The target is a Fur family transcriptional regulator from Bacteroidales, or possibly one domain of it. Its modelled binding site combines helical surfaces with a short loop and is rich in charged side chains.

Target sequence: MNSIDSNKAEEMLKQKGVRPTANRILILKTLHNEHRPMSLSTMETILLPMDKSSIFRVLTLFLEHDIVHAFEDGKGALNYELCSHHDSHDHTAGHAHFYCEKCTRTFCLNDIPVEHVDLPDGFKANSLSFIIKGECPECSRRK

The binder is an antibody Fv with a heavy chain (HC) and a light chain (LC).

Starting sequence: VH: QVQLQESGPGLVKPSQTLSLTCSFSGFPLNTGSQHIGWIRQPSGKGLEWLAYIDVFSYAAYNPSLKSRLTISKDTSKNQVSLKITSVTAADTAVYFCARETDIKIDYWGQGTLVTVSS VL: DIQMTQSTSSLSASVGDRVTITCRASQRVSDWVAWYQQKPGKAVKLLIYYANNLQSGVPSRFSGSGSGTDYTLTISSLQQEDFATYFCQQLDSEPATFGQGTKLEIK

Predicted structure:
Amino acid sequence: MNSIDSNKAEEMLKQKGVRPTANRILILKTLHNEHRPMSLSTMETILLPMDKSSIFRVLTLFLEHDIVHAFEDGKGALNYELCSHHDSHDHTAGHAHFYCEKCTRTFCLNDIPVEHVDLPDGFKANSLSFIIKGECPECSRRK
Amino acid sequence: QVQLQESGPGLVKPSQTLSLTCSFSGFPLNTGSQHIGWIRQPSGKGLEWLAYIDVFSYAAYNPSLKSRLTISKDTSKNQVSLKITSVTAADTAVYFCARETDIKIDYWGQGTLVTVSS
Amino acid sequence: DIQMTQSTSSLSASVGDRVTITCRASQRVSDWVAWYQQKPGKAVKLLIYYANNLQSGVPSRFSGSGSGTDYTLTISSLQQEDFATYFCQQLDSEPATFGQGTKLEIK
């Protein structure tokens, strides 16, 4: 998959009602081009010299405008990824993630959808996270 | 009901610091999408955007005035303050605070007149 | 900075007239244009955002149009309460700049 350029990133932000600033464009491009969920700390490492507070502020804006969603990974750390291009963003919809306990990477299992869950009366879901923990293929080969 | 109200000194002498306060009600400043901004209008002239501040205390300033402006907030009081240092007669204007998003400024205060005069 | 130009500073019209106010940006602003109404002694009021979206509570006689660099506010049948000063604003890039204003006066 090829990276997106700044013009495409700008268009994507404007479609979501977000003014495209240099930092917002750069963060969107990073989320797109890395093709994986990332924690705030991982993003800070990639986006130097941009500081963590600037990245967090942009990610919060992106959450509010349905550009990204967030979930806890296998270690309880918050990770961010681009919302899919589905017609409407469902806060409870998504796909399975896999946490490798050997290498601590998180993988997107895009072909494994998260099924909806019927809740008892009075419960309201804001998000659903489906995490599978185990050993990834690479780590399994390294006996 | 959304309301914003400015308060200020009315009269300020040249070279002093102008301090303005915006008190707002009917909404909390608690999202990354909303910010409180300041706009001014010199007599018989157009509107000039000055600054905004958001829930994270991130501030943005008009580049032409940035060295003289400081915006701050007190979340517990629902107040936003603007300071302008080293004022001159050119800073005489009606000052408005307003609620902003990236695509619109949907609620404005009535404005407060500040005159810079010796 | 993007300059917004309202070429007409004052416009005279009668109740019932169709009125058009224009605004030109110094570069493309991708429809990120808002229109405001200002009356003495009252808070400034948002009318239109994103070039053609009517703000909640604004009468349907107000409309916005345009693209690229050229944007217009139209009042289809002018009412007594519509005599005011009208400003455009671009929100495409910071600083979000305003036009100089067009004062709409009774003929």
């Amino acid at each position: 998959m090829n990276s997106i350029d700044s013009n495409k990133a700008e268009e994507m932000l404007k479609q979501k009602g977000v003014r495209p600033t240099a930092n917002r464009i750069l963060i969107l491009k990073t989320l797109h081009n890395e093709h994986r969920p990332m924690s705030l700390s991982t993003m800070e490492t990639i986006l130097l010299p941009m500081d963590k507070s600037s990245i967090f502020r942009v990610l919060t804006l992106f959450l509010e405008h349905d550009i990204v969603h967030a979930f806890e990974d296998g270690k309880g750390a918050l990770n961010y990824e681009l919302c899919s291009h589905h017609d409407s963003h469902d806060h409870t919809a998504g796909h399975a993630h896999f946490y490798c306990e050997k290498c601590t990477r998180t993988f997107c299992l895009n072909d494994i959808p998260v099924e909806h869950v019927d809740l008892p009366d009075g419960f309201k879901a804001n998000s659903l996270s489906f995490i599978i923990k185990g050993e990834c293929p690479e780590c399994s080969r390294r006996k | 009901q959304v309301q914003l109200q400015e308060s200020g000194p009315g009269l300020v002498k040249p070279s002093q610091t102008l301090s303005l306060t915006c008190s707002f009600s009917g909404f909390p400043l608690n999202t990354g999408s909303q910010h409180i901004g300041w706009i001014r209008q010199p007599s018989g002239k157009g509107l000039e955007w000055l600054a905004y501040i958001d829930v994270f205390s991130y501030a943005a300033y008009n580049p032409s005035l940035k060295s003289r402006l400081t915006i701050s907030k007190d979340t517990s009081k629902n107040q936003v303050s603007l300071k302008i240092t080293s004022v001159t007669a050119a800073d005489t204007a009606v000052y408005f605070c307003a609620r902003e998003t990236d695509i619109k400024i949907d609620y404005w205060g009535q404005g407060t007149l500040v005159t810079v005069s010796s | 900075d993007i300059q917004m130009t309202q070429s007409t500073s004052s416009l005279s019209a009668s109740v019932g007239d169709r009125v058009t106010i224009t605004c030109r940006a110094s570069q493309r602003v991708s429809d990120w244009v808002a229109w405001y109404q200002q009356k003495p002694g009252k808070a400034v009021k948002l009318l239109i955002y994103y070039a053609n979206n009517l703000q909640s509570g604004v009468p349907s006689r107000f409309s916005g149009s345009g693209s690229g660099t050229d944007y217009t506010l139209t009042i289809s049948s002018l009412q007594q309460e519509d005599f005011a000063t009208y400003f455009c604003q671009q929100l495409d890039s910071e600083p979000a700049t305003f036009g100089q204003g067009t004062k709409l006066e009774i003929k």

Binder residues are marked HC or LC, and unmarked residues belong to the target. Numbering is sequential along each chain. All structures are predictions, and each outcome is computed from the predicted interface rather than measured. Each mutant is compared with the parent sequence, meaning the best design up to that point.

## Mutant 1: LC E94Q

LC E94, in CDR-L3, lies against R19 and forms a salt bridge with it. With glutamine here, predicted affinity falls sharply. No reliable binding pose emerges. Glutamine is similar in size but neutral, which suggests that the charge matters in this parent sequence.

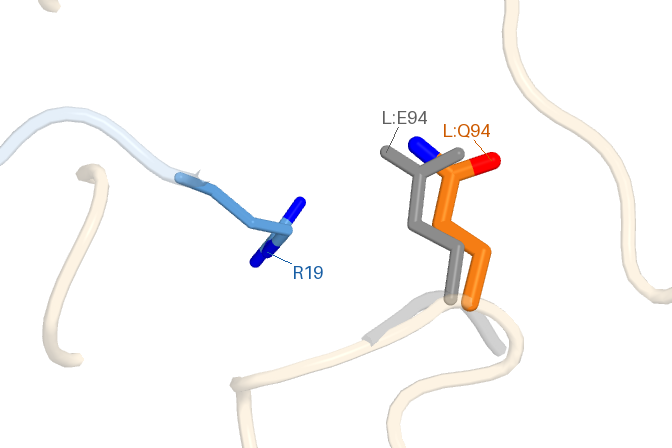
LC E94Q beside target R19, with the old side chain in gray, the new one in orange and the target in blue. Each close-up shows one of several predicted models, with close polar atoms joined by dashes; the text goes by what most predictions agree on, which may be fewer bonds.

## Mutant 2: HC D102R

HC D102, in CDR-H3, forms salt bridges with R19 and R24. It also packs against R19 and shares backbone-mediated hydrogen bonds with it. Arginine causes a large fall in predicted affinity, and the complex cannot be modelled with confidence. Loss of the carboxylate is the likely cause, perhaps compounded by repulsion from the target arginines.

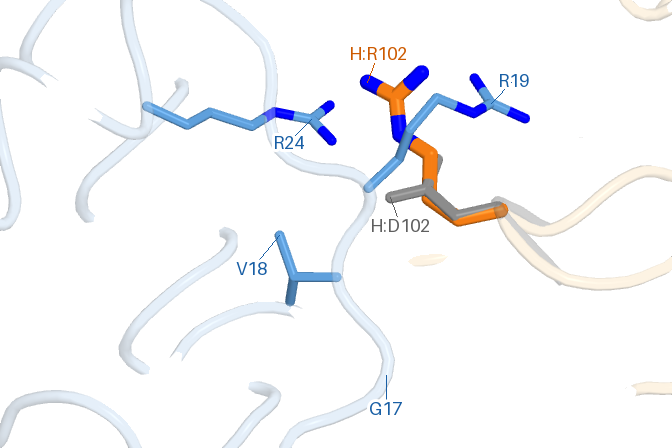
HC D102R with target G17, V18, R19 and R24.

## Mutant 3: HC D102G

Glycine removes the side chain that pairs with R19 and R24. Predicted affinity again falls steeply, leaving the pose uncertain. Repulsion is therefore not needed to explain a loss here: removing the acid appears sufficient, although added loop flexibility may contribute.

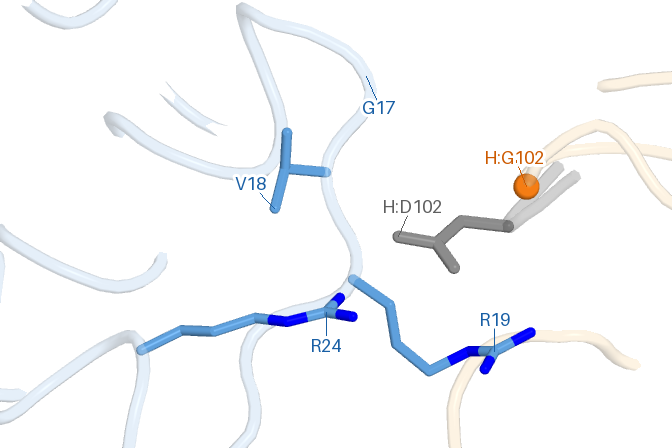
HC D102G with target G17, V18, R19 and R24.

## Mutant 4: LC D92Y

LC D92, in CDR-L3, forms a salt bridge with K14 but sits near the like-charged E10. Predicted affinity rises with tyrosine, and this mutant becomes the parent sequence.

The tyrosine rests against E10 and hydrogen-bonds to it. As the pose shifts, LC D31 gains packing and a salt bridge with K14, and LC S30 gains a backbone hydrogen bond to the same lysine. The benefit plausibly comes from relieving repulsion while CDR-L1 keeps K14 engaged.

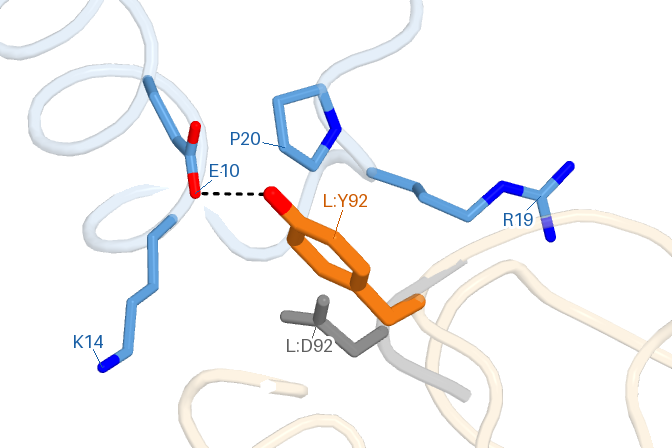
LC D92Y with target E10, K14, R19 and P20.

## Mutant 5: LC S30H

LC S30, in CDR-L1, makes a backbone hydrogen bond to K14. Histidine lowers predicted affinity greatly and yields no dependable pose. A backbone contact alone does not explain this, though the larger ring may not fit the local loop geometry.

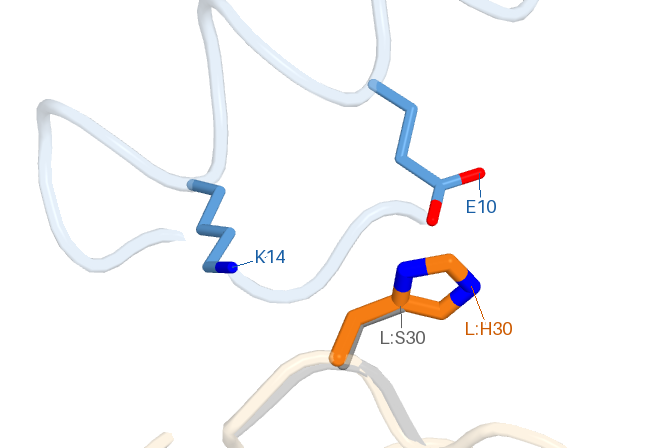
LC S30H with target E10 and K14.

## Mutant 6: HC G32A

HC G32, in CDR-H1, hydrogen-bonds to E64 through its backbone. Alanine raises predicted affinity and is carried forward. The hydrogen bond persists, the alanine packs against T60 and L61, and elsewhere LC Y50 gains contact with G17. The methyl group may help by filling a small space against the helix.

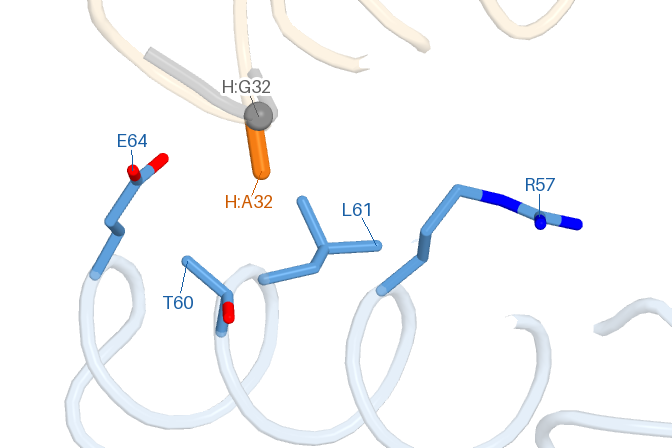
HC G32A with target R57, T60, L61 and E64.

## Mutant 7: HC A32Y

Tyrosine replaces the alanine that touches T60 and L61 and bonds to E64. The result is a steep fall in predicted affinity, with no convincing placement of the antibody. A space that accepts a methyl group is probably too tight for an aromatic ring.

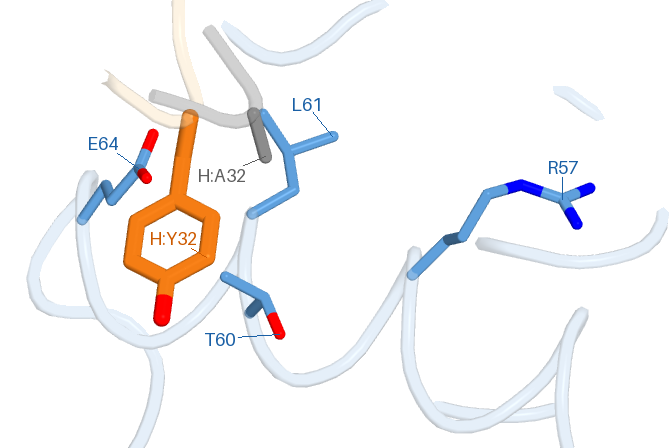
HC A32Y with target R57, T60, L61 and E64.

## Mutant 8: HC T31K

HC T31, in CDR-H1, only grazes E64. Predicted affinity is essentially unchanged with lysine, so threonine stays. The lysine lies against E64 without forming a salt bridge, while HC S33 loses its hydrogen bond to H65. These changes may offset each other.

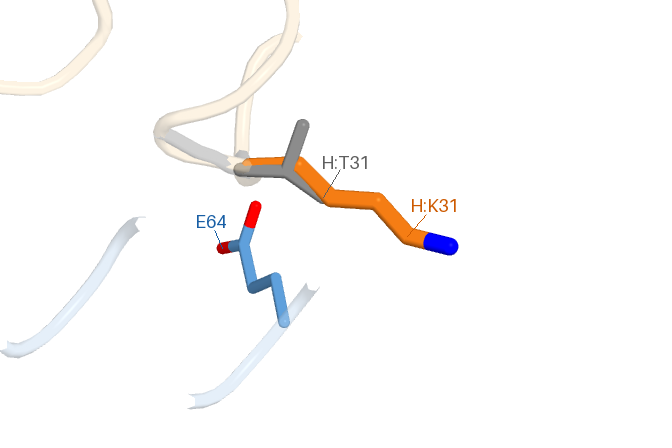
HC T31K with target E64.

## Mutant 9: HC F56N

HC F56, in CDR-H2, packs against the target's own F56, R57 and T60. On substitution with asparagine, predicted affinity falls sharply. The antibody adopts a different pose in which HC N56 has no persistent target contact. A small polar amide presumably cannot replace the ring's broad packing surface.

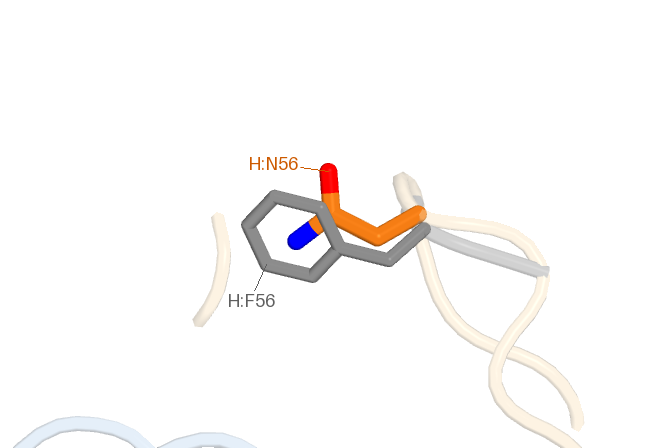
Close-up of HC F56N.

## Mutant 10: LC A96F

LC A96, in CDR-L3, makes no consistent contact with the target. Phenylalanine brings a rise in predicted affinity and joins the parent sequence.

The ring reaches R19, and HC D102 gains a backbone hydrogen bond to that arginine. LC E94 meanwhile loses its packing and salt bridge with R19. Aromatic rings pack well against arginine, and the new arrangement appears to more than repay the loss of a charge pair that seemed important in mutant 1.

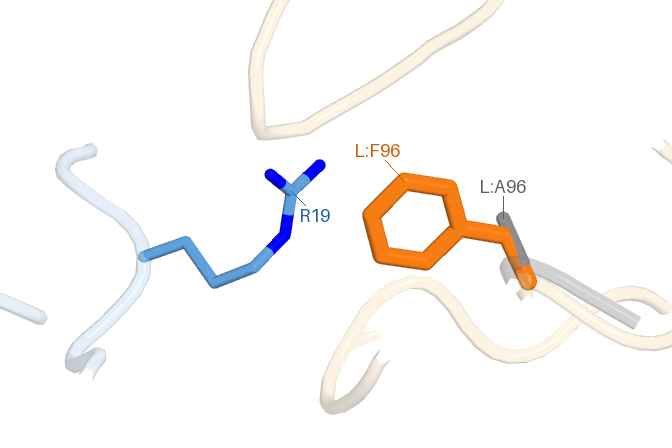
LC A96F with target R19.

## Mutant 11: LC W32F

LC W32, in CDR-L1, lies across K14, V18, R19 and P20. Predicted affinity holds steady with phenylalanine, and tryptophan is retained. The smaller ring covers the same residues, so either aromatic seems adequate. Elsewhere, LC S30 gains packing with K14 and LC Y50 loses it with G17.

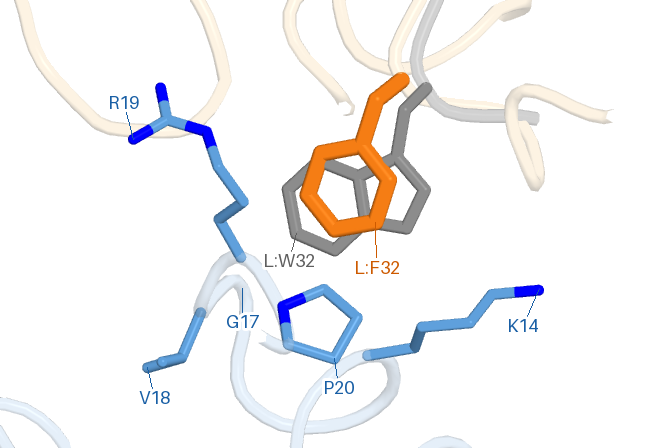
LC W32F with target K14, G17, V18, R19 and P20.

## Mutant 12: HC D102I

Isoleucine replaces the aspartate that still pairs with R19 and R24. Predicted affinity falls far below that of the parent sequence, and no trustworthy pose is found. Positive, minimal and hydrophobic replacements all fare alike, pointing to the missing carboxylate as the common cause.

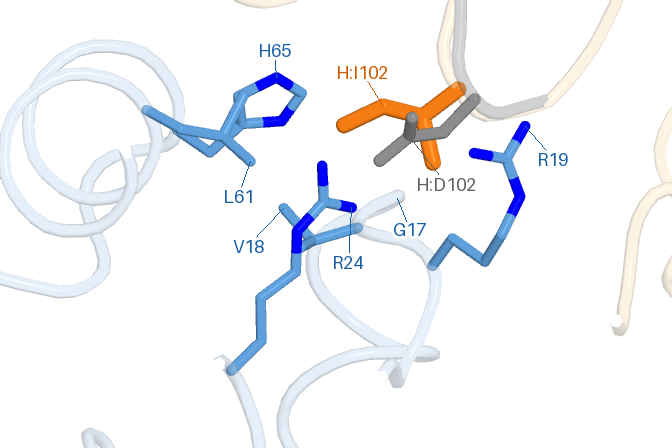
HC D102I with target G17, V18, R19, R24, L61 and H65.

## Mutant 13: HC A32G

This reversion removes the methyl group beside T60 and L61. There is no appreciable change in predicted affinity, and alanine remains. Glycine gives up that packing but keeps the backbone bond to E64. The methyl may matter less now that LC F96 is present, although the contacts do not show why.

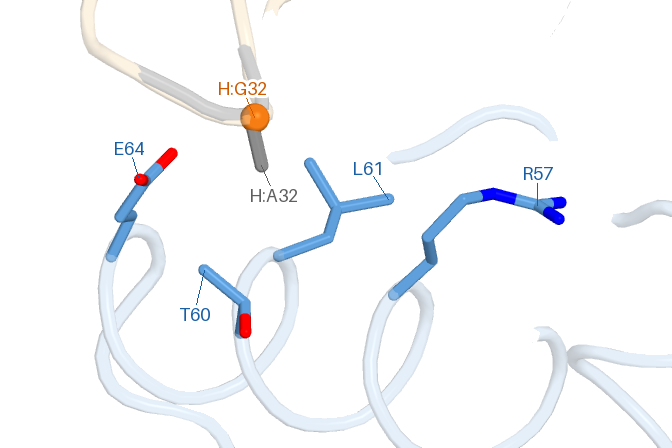
HC A32G with target R57, T60, L61 and E64.

## Mutant 14: LC Y50N

LC Y50, in CDR-L2, touches K14 and G17 and hydrogen-bonds to the K14 backbone. Asparagine leaves predicted affinity about level and is not adopted. It makes no lasting target contact, suggesting that the tyrosine's interactions contribute little overall.

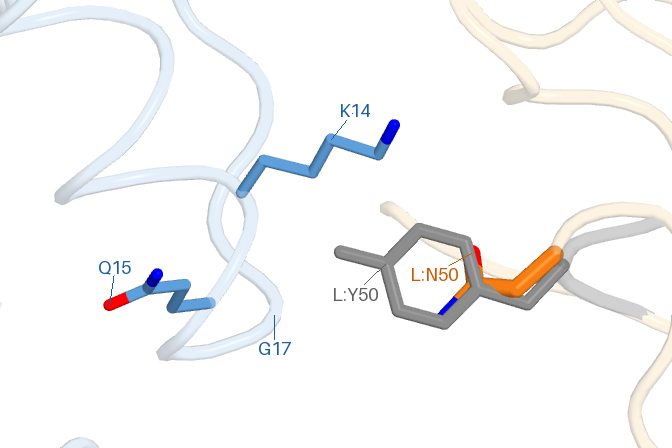
LC Y50N with target K14, Q15 and G17.

## Mutant 15: HC F56E

Glutamate replaces the ring that rests on target F56, R57 and T60. Predicted affinity falls, so phenylalanine is kept.

In a shifted pose, the glutamate forms a salt bridge with R57 and both touches and hydrogen-bonds to S54. HC A32 gains contacts with R24 and R57, and HC Y52 bonds to R19. However, HC A32 leaves T60, and both it and HC S33 lose their backbone bonds to E64. The new contacts apparently compensate only partly for the lost aromatic packing and the displaced CDR-H1.

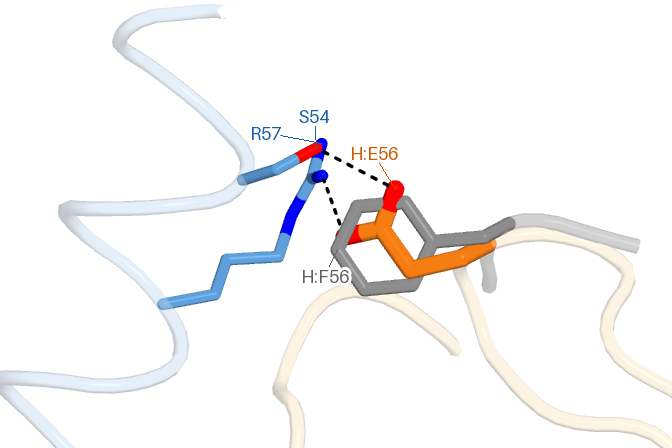
HC F56E with target S54 and R57.

## Mutant 16: LC R28K

LC R28, in CDR-L1, forms a salt bridge with E10. With lysine, predicted affinity is much the same, and arginine stays. The lysine does not stably engage the target, so this bridge appears dispensable.

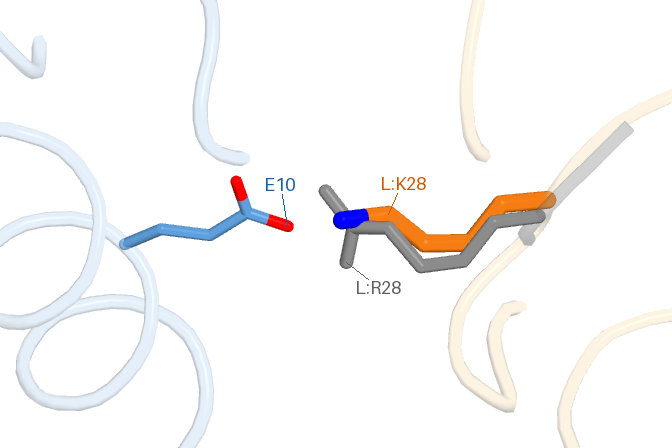
LC R28K with target E10.

## Mutant 17: LC Y92W

LC Y92 packs against E10 and hydrogen-bonds to it. Tryptophan makes no clear difference to predicted affinity and is not carried forward. It lacks the hydrogen bond but touches both E10 and P20, while LC Y50 loses contact with G17. An uncharged aromatic surface may matter more here than the hydroxyl.

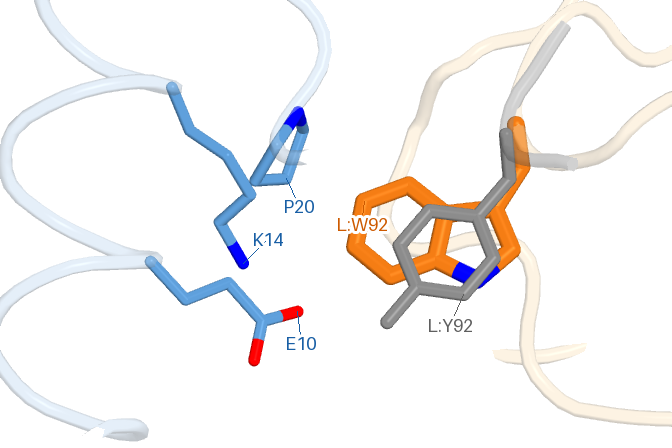
LC Y92W with target E10, K14 and P20.

## Final design and target preferences

The best design is HC G32A + LC D92Y + LC A96F. Its predicted affinity is far above that of the starting sequence, and its interface is modelled with moderate confidence.

Final sequence: VH: QVQLQESGPGLVKPSQTLSLTCSFSGFPLNTASQHIGWIRQPSGKGLEWLAYIDVFSYAAYNPSLKSRLTISKDTSKNQVSLKITSVTAADTAVYFCARETDIKIDYWGQGTLVTVSS VL: DIQMTQSTSSLSASVGDRVTITCRASQRVSDWVAWYQQKPGKAVKLLIYYANNLQSGVPSRFSGSGSGTDYTLTISSLQQEDFATYFCQQLYSEPFTFGQGTKLEIK

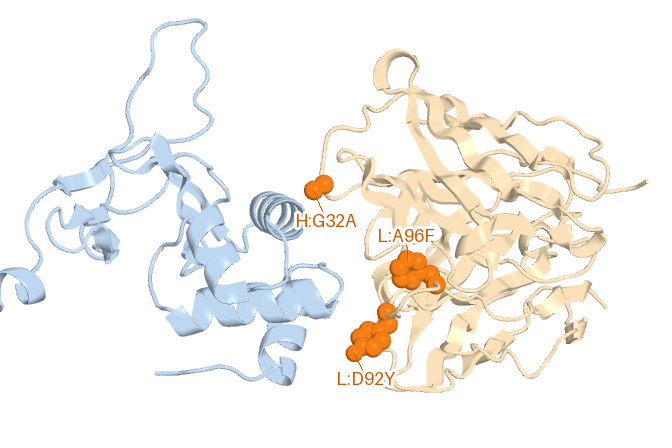
The final complex, with the target in pale blue, the binder in pale orange and the side chains that differ from the start as orange spheres.

The predictions favor a binder that surrounds R19, with aspartate at HC 102 pairing with it and R24, phenylalanine at LC 96 against it, and tryptophan or phenylalanine at LC 32 covering its loop. Beside E10, they favor tyrosine or tryptophan over aspartate at LC 92. On the helical patch from F56 to H65, they favor phenylalanine at HC 56 and a small residue at HC 32, with the CDR-H1 backbone bonded to E64.

The changes to avoid are removing the HC D102 carboxylate, making HC 56 polar, and placing bulky rings at HC 32 or LC 30. Neutralizing LC E94 is also costly with alanine at LC 96, but is untested alongside phenylalanine. HC 31, LC 28 and LC 50 tolerate the substitutions tried, a reminder that a modelled contact does not always add to predicted affinity.